The target, a bacterial four helix bundle protein: MAKIERFEDLNCWKDARILVREIYFVCEEGKHAKDFDTKSQLKRAALSVMNNIAEGFGRFSSKDFIRFLNIAQSSALEVRSIFYVALDIGYLTTEKVAELQKLTDDSRNQILGLIRYLNTKTKNESQG

The starting nanobody: DVQLVESGGGLVQAGGSLRLSCAASGFTFSDYVMYWGRQAPGKGREWVSGIRPDGKSTAYASSVKGRFTISRDNAKNTLYLQMNNLKPEDTALYYCARKYLDLDEGRFSYYWGQGTQVTVSS

In silico complex, binder last:
Amino acid sequence: MAKIERFEDLNCWKDARILVREIYFVCEEGKHAKDFDTKSQLKRAALSVMNNIAEGFGRFSSKDFIRFLNIAQSSALEVRSIFYVALDIGYLTTEKVAELQKLTDDSRNQILGLIRYLNTKTKNESQG
Amino acid sequence: DVQLVESGGGLVQAGGSLRLSCAASGFTFSDYVMYWGRQAPGKGREWVSGIRPDGKSTAYASSVKGRFTISRDNAKNTLYLQMNNLKPEDTALYYCARKYLDLDEGRFSYYWGQGTQVTVSS
Repeated sequence: MAKIERFEDLNCWKDARILVREIYFVCEEGKHAKDFDTKSQLKRAALSVMNNIAEGFGRFSSKDFIRFLNIAQSSALEVRSIFYVALDIGYLTTEKVAELQKLTDDSRNQILGLIRYLNTKTKNESQG
Repeated sequence: DVQLVESGGGLVQAGGSLRLSCAASGFTFSDYVMYWGRQAPGKGREWVSGIRPDGKSTAYASSVKGRFTISRDNAKNTLYLQMNNLKPEDTALYYCARKYLDLDEGRFSYYWGQGTQVTVSS
């Protein structure tokens, strides 16, 4: 199907939702005050990926959609970066960080792919 | 079935006002960004205004800013366009619309209603 009618149907959003779920699961498993700030920043950045995709889809133009998708993919890099902190402080194992970074990269690559596709195909829309 | 039914068009003198309505059915109206567009004779379709689900975030084409007001009533599944200080250049078939992302075109595209004619005389 060539038509996406809801942001829930975007593959990049579906991947971001899975990423958010896994991050919340990992953060809640700890139940420790080992680094409450790191957990909070990780959750915030992950939610930013998911929510900026949805917000961009809710904007009026494809140009605005791309702008929000760029915010989302940047937030995915933030998530990827924070995982190194989680590794260094012993919150997550090397193996778990690699798994979560792969999930993060997959979500980011979907977002970047959509941005490239929209830029290649987009004609200027009437400004609104 | 997505259905969008516009009404409220007509013949009006320049400087006059009209209020267009769009009755929406076949989808959860309150979940969607909604739009008005128009097509003047011999021209392509252009967007006029958009409104997000919350009814508060709106946007307008520069040609209608300050004269047109989009609004929605999610309880009644109805979209509105209040058009004030109408000009002959506003003469067009007016459509309400719901967007989708068209992967073949690489941009947002729209489901359109059948339209309601607005004719502004000098």

Residues are numbered sequentially along each chain, not by an antibody scheme. Every structure and binding change here was computed from predicted interfaces, and none was measured.

The site comprised the target's N-terminal loop (Ala2 to Arg6), a helix-loop-helix segment (Glu55 to Phe65) and the helix around Tyr117. In the starting model, the binder's Leu101 and Leu103 paired backbone to backbone with target Ile4 and Ala2. Binder Val33, Tyr35, Arg52 and Ala59 surrounded target Phe60, while binder Arg52 and Arg98 formed salt bridges with target Glu55 and Glu5, respectively. Each step mutated the parent sequence, meaning the best design up to that point.

## Step 1: K99Q, Y100H and E105L

In the K99Q, Y100H and E105L variant, the predicted interaction with the target was weakened. All three positions lay in CDR3. Lys99 had hydrogen-bonded to the backbone of target Phe57 and Arg59, Tyr100 had rested against target Lys3 and Glu5, and Glu105 had only grazed target Lys121. The variant could not be placed reliably, leaving no new contacts to interpret, and the parent sequence stayed.

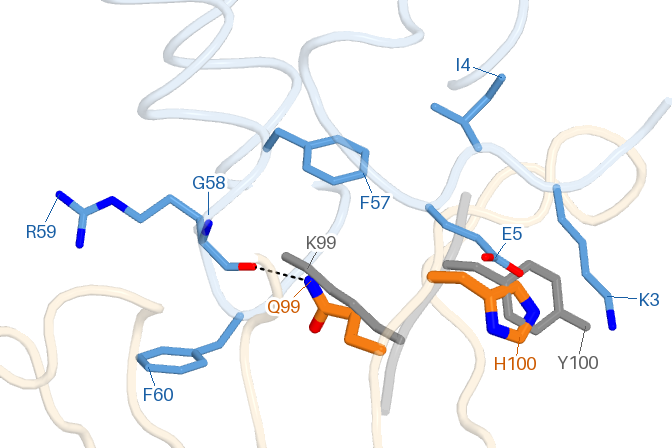
K99Q and Y100H near target Lys3, Glu5, Phe57 and Arg59, with old side chains gray, new ones orange and target residues blue. Dashes in these pictures mark polar contacts in a single prediction; a bond that most other predictions lack is treated as absent in the text.

## Step 2: S57T, D104E and E105L

With S57T, D104E and E105L, binding was expected to be better. In CDR3, Asp104 had skimmed target Ala2, Tyr117 and Lys121, whereas the longer Glu104 settled against Ala2. Thr57 in CDR2 remained at the fringe of target Phe60, as did binder Leu105 at target Lys121. The extra reach of glutamate may have helped, though it was not tested alone. All three mutations were carried forward.

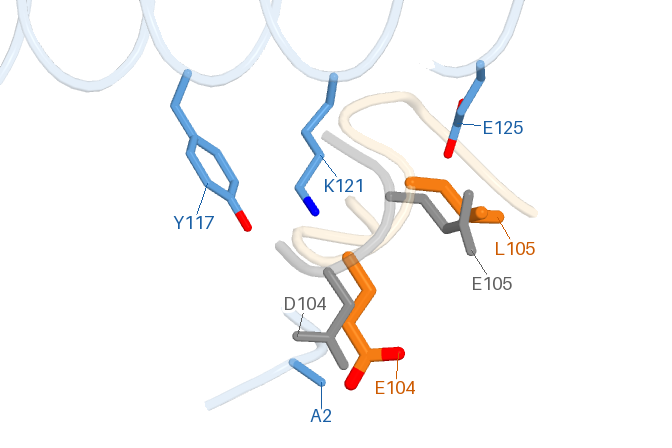
D104E and E105L with target Ala2, Tyr117, Lys121 and Glu125.

## Step 3: F108L and Y110F

The F108L and Y110F variant was dropped, being predicted to bind far worse. In CDR3, Phe108 had lain against target Phe57, Ser61, Ser62 and Phe65, while Tyr110 had scarcely reached target Phe60. Losing a ring beside the target's aromatics seemed the likelier cause, but the mutations came together and gave no dependable model of the complex.

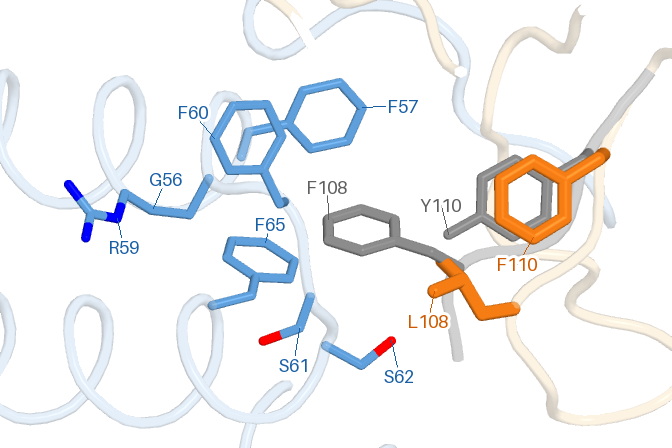
F108L and Y110F, laid onto the earlier design's pose, with target Phe57, Phe60 and Phe65.

## Step 4: K99Q and Y100H

With K99Q and Y100H, the modelled grip on the target was far looser than before. Again no trustworthy arrangement emerged. The pair may have disturbed the bonds from binder Lys99 to the target backbone, the seating of binder Tyr100 on target Lys3 and Glu5, or the shape of CDR3 itself. The parent sequence was retained.

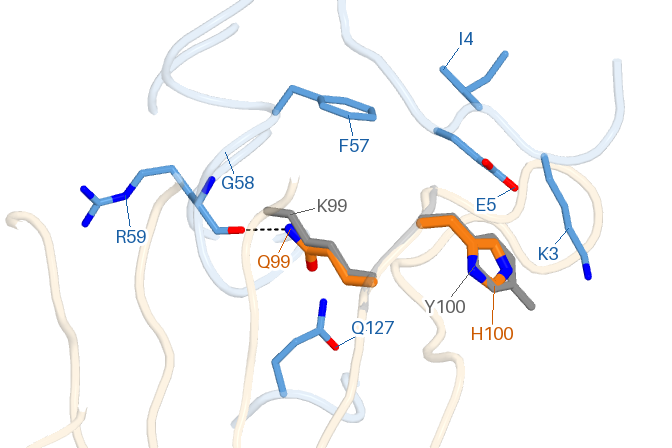
K99Q and Y100H with target Lys3 to Glu5 and Phe57 to Arg59.

## Step 5: K99Q and Y110G

As for K99Q with Y110G, this variant was computed to bind more tightly and became the parent sequence. Gln99 kept the hydrogen bond to the backbone of target Arg59 but not Phe57, and Gly110 made no lasting target contact. Binder Arg52 gained packing against target Gly58, and the backbone bond to target Ser62 passed from binder Phe108 to Gly106. Binder Tyr35 and Leu101 lost their packing against target Phe60 and Ile4, respectively.

These exchanges did not obviously add up to a gain. Glycine, small and flexible, may have allowed CDR3 to settle differently.

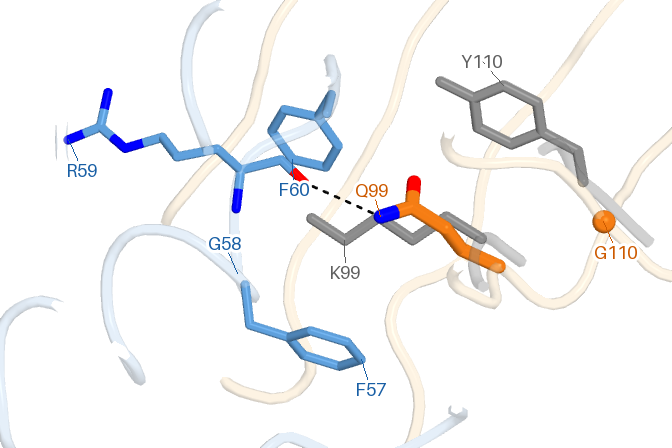
K99Q and Y110G with target Phe57, Gly58, Arg59 and Phe60.

## Step 6: Y100H

In the Y100H variant, the predicted interaction was strengthened, and the mutation was kept. His100 lay against target Lys3 and Glu5 just as tyrosine had; perhaps a compact polar ring suited those charged neighbours better.

This design differed from the much weaker prediction of step 4 only by Y110G. The same Gln99 and His100 pair was therefore disfavoured with binder Tyr110 and favoured with Gly110, although that position hardly met the target.

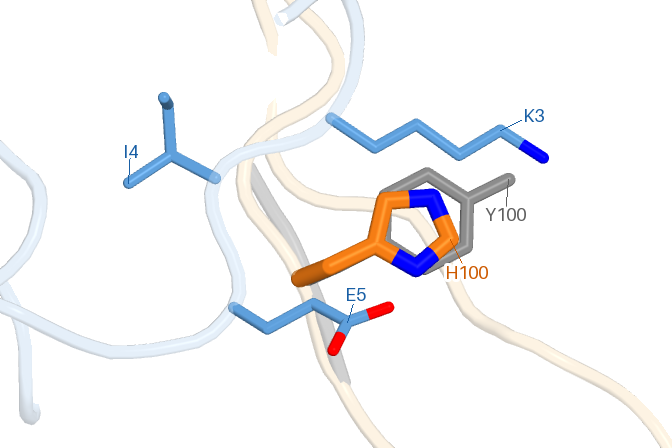
Y100H with target Lys3, Ile4 and Glu5.

## Step 7: Y32F

With Y32F, binding was expected to improve, and the mutation joined the parent sequence. This CDR1 ring leaned on target Glu5 and Arg6 both before and after, so the contacts did not explain the gain. Possibly the tyrosine hydroxyl had been partly shielded from water without a good partner in return.

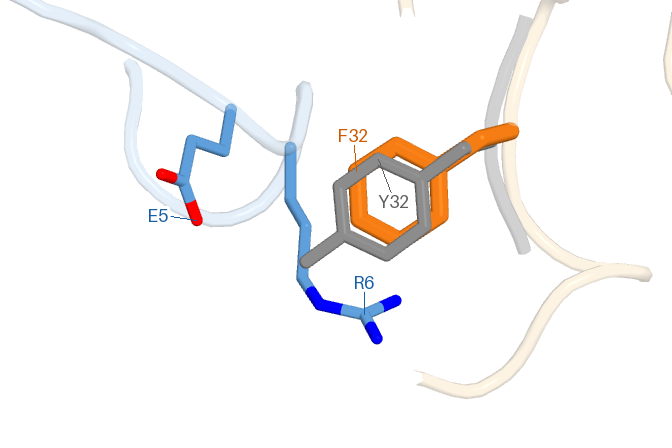
Y32F with target Glu5 and Arg6.

## Step 8: F108W

The F108W variant was discarded, with far worse predicted binding. Binder Phe108 had by now nestled among target Phe57, Phe60, Ser61 and Phe65. Tryptophan reached target Gln127 and hydrogen-bonded to the backbone of Ser61, but gave up Phe60, while binder Leu101 came away from target Phe65. The larger ring probably fitted this aromatic cluster poorly, and the added hydrogen bond did not compensate.

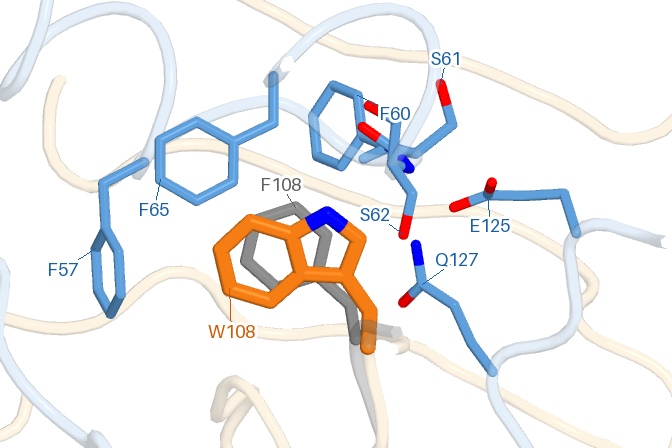
F108W with target Phe57, Phe60, Ser61, Phe65 and Gln127.

## Step 9: F32Y and H100F

With F32Y and H100F, the computed grip was far looser, and neither mutation was kept. Tyr32 still met target Glu5 and Arg6, Phe100 still met target Lys3 and Glu5, and binder Tyr111 even gained a hydrogen bond to Glu5. The contacts thus offered no explanation. F32Y undid the gain of step 7, and a nonpolar ring at binder position 100 may have added a penalty beside charged target residues.

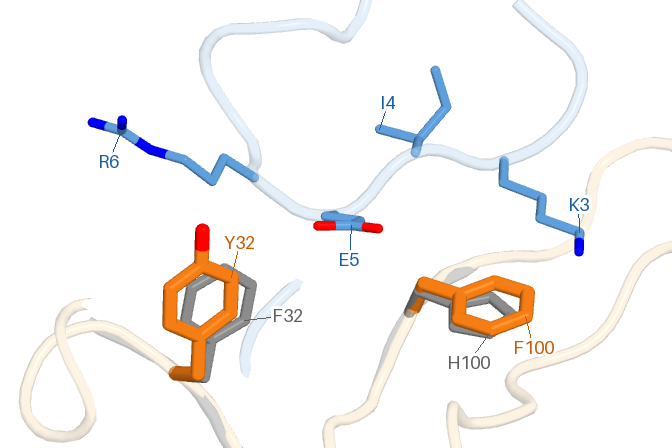
H100F and F32Y with target Lys3, Ile4, Glu5 and Arg6.

## Step 10: H100V

Turning to H100V, the variant was predicted to bind more loosely, so histidine stayed. Valine maintained contact with target Lys3 and Glu5. Binder Asp102 gained a salt bridge to that lysine, and binder Tyr111 both packed against and hydrogen-bonded to that glutamate. A poorer result despite these additions suggested that histidine's shape or polarity mattered in a way the contacts did not capture.

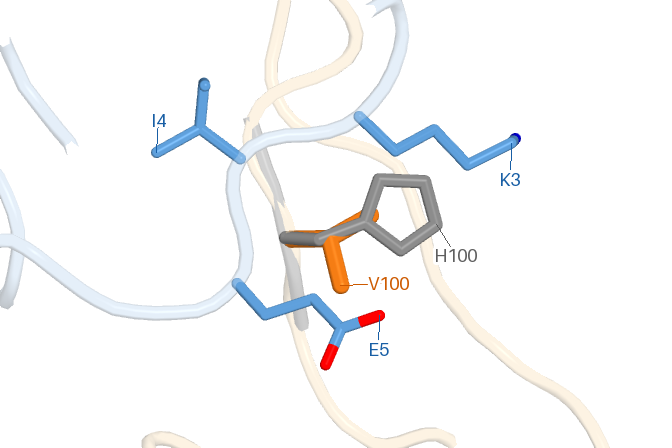
H100V with target Lys3, Ile4 and Glu5.

## Step 11: F32Y, L101I and F108S

In the F32Y, L101I and F108S variant, the predicted interaction was greatly weakened. No convincing binding mode was found, and the parent sequence stood. Binder Leu101 had paired with the backbone of target Ile4 and, like binder Phe108, touched target Phe65. A small polar serine probably left the target's aromatic patch uncovered, and beta-branched isoleucine may have strained the backbone pairing. Neither effect could be separated from the return to Tyr32.

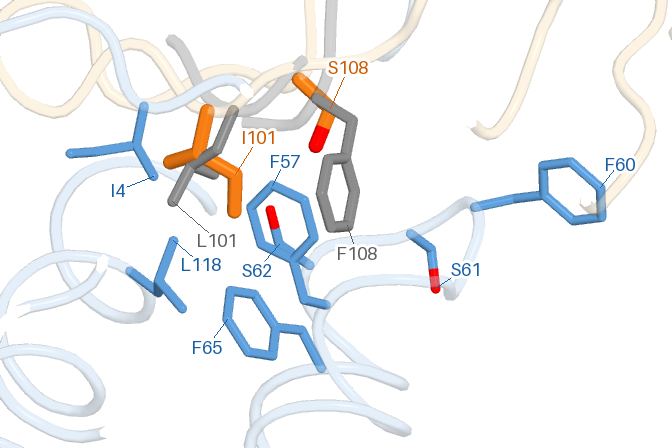
L101I and F108S with target Ile4, Phe57, Phe60 and Phe65.

## Step 12: V33I and D102Y

With V33I and D102Y, binding was expected to be much poorer, and both were rejected. Val33 in CDR1 had sat against target Gly58 and Phe60, where even an extra methyl group might crowd. Asp102 in CDR3 had merely brushed target Ala2, though exchanging its charge for a bulky ring could have altered the loop. The variant's placement was too uncertain to distinguish these possibilities.

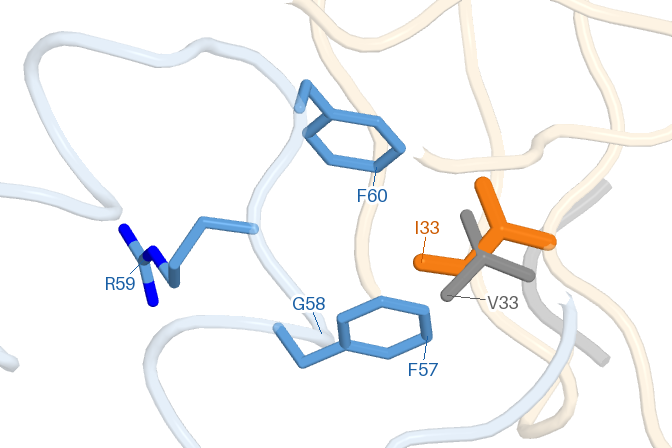
V33I with target Phe57, Gly58, Arg59 and Phe60.

## Step 13: L105N

The L105N variant brought no real predicted gain or loss, so the parent sequence kept leucine. Asparagine made only glancing contact with target Lys121 and Glu125, much as leucine had with Lys121. Elsewhere, binder Arg107 gained packing against target Thr122, while binder Leu101 lost target Phe65. Position 105 seemed peripheral enough to accept either a greasy or a polar side chain.

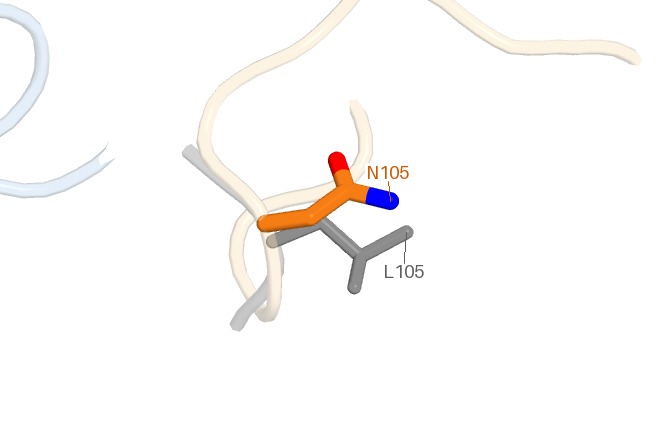
L105N, with no target residue near enough to be drawn.

## Step 14: D31L, T57S and F108L

With D31L, T57S and F108L, the modelled grip was looser than before, and the variant was set aside. In CDR1, Leu31 forfeited the salt bridge and close packing that aspartate had made with target Arg6. Leu108 held target Ser61 and Phe65 and gained a backbone bond to Ser62, but lost Phe57 and Phe60. Binder Ser57, like threonine, hardly reached target Phe60.

Binder Leu101 also regained packing against target Ile4, while binder Arg52 lost its packing against target Gly58. The missing charge pair and the missing ring were both plausible causes.

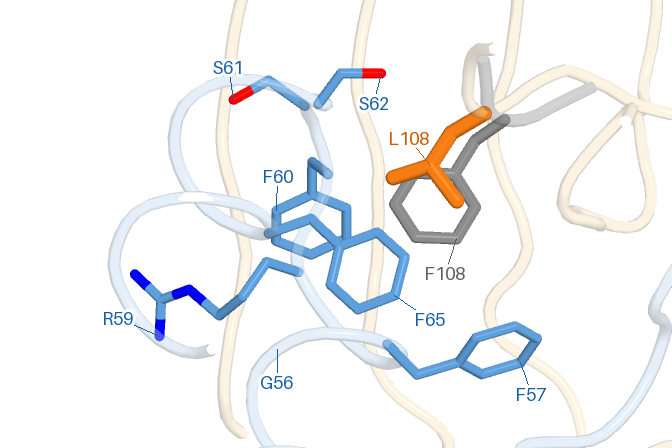
F108L with target Phe57, Phe60, Ser61, Ser62 and Phe65.

## Step 15: G50T

As for G50T, the variant was computed to bind far more loosely and was not adopted. Gly50 in CDR2 had lain just within reach of target Phe60. The threonine variant had no reliable bound structure, but a reasonable inference was that glycine left room for that ring, or for the binder residues around it.

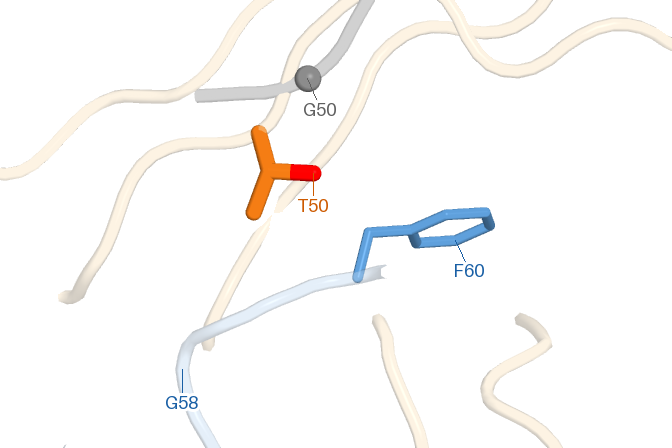
G50T with target Gly58 and Phe60.

## What the predictions favoured

The best design overall came from step 7: DVQLVESGGGLVQAGGSLRLSCAASGFTFSDFVMYWGRQAPGKGREWVSGIRPDGKTTAYASSVKGRFTISRDNAKNTLYLQMNNLKPEDTALYYCARQHLDLELGRFSGYWGQGTQVTVSS

It carried Y32F, S57T, K99Q, Y100H, D104E, E105L and Y110G, had a confidently modelled interface, and was predicted to bind far better than the starting nanobody.

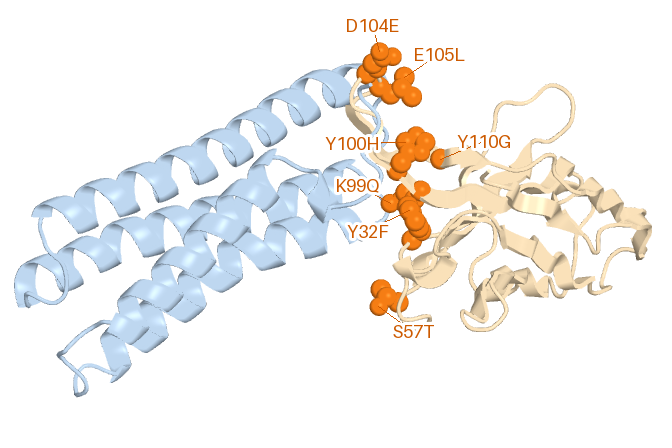
The whole final complex, with the target pale blue, the binder pale orange and side chains differing from the start as orange spheres.

Along the target's N-terminal loop, the predictions favoured backbone pairing through binder Leu101 and Leu103, a small polar ring at His100 and a plain aromatic at Phe32. Binder Asp31, Arg52, Arg98 and Arg107 supplied opposite charges for target Arg6, Glu55, Glu5 and Glu125, although none was tested alone. Binder Gln99 bonded to the backbone of target Arg59, and its combination with His100 was favoured only alongside Gly110.

At the target's aromatic patch, the preferred binder had phenylalanine at 108 and enclosed target Phe60 with Val33, Trp47, Arg52 and Ala59, leaving Gly50 without a side chain. The predictions argued against adding bulk at 50, enlarging 108 or putting valine at 100, and, less directly, against shrinking 108 or removing the charge at 31. Binder position 105 appeared the most forgiving.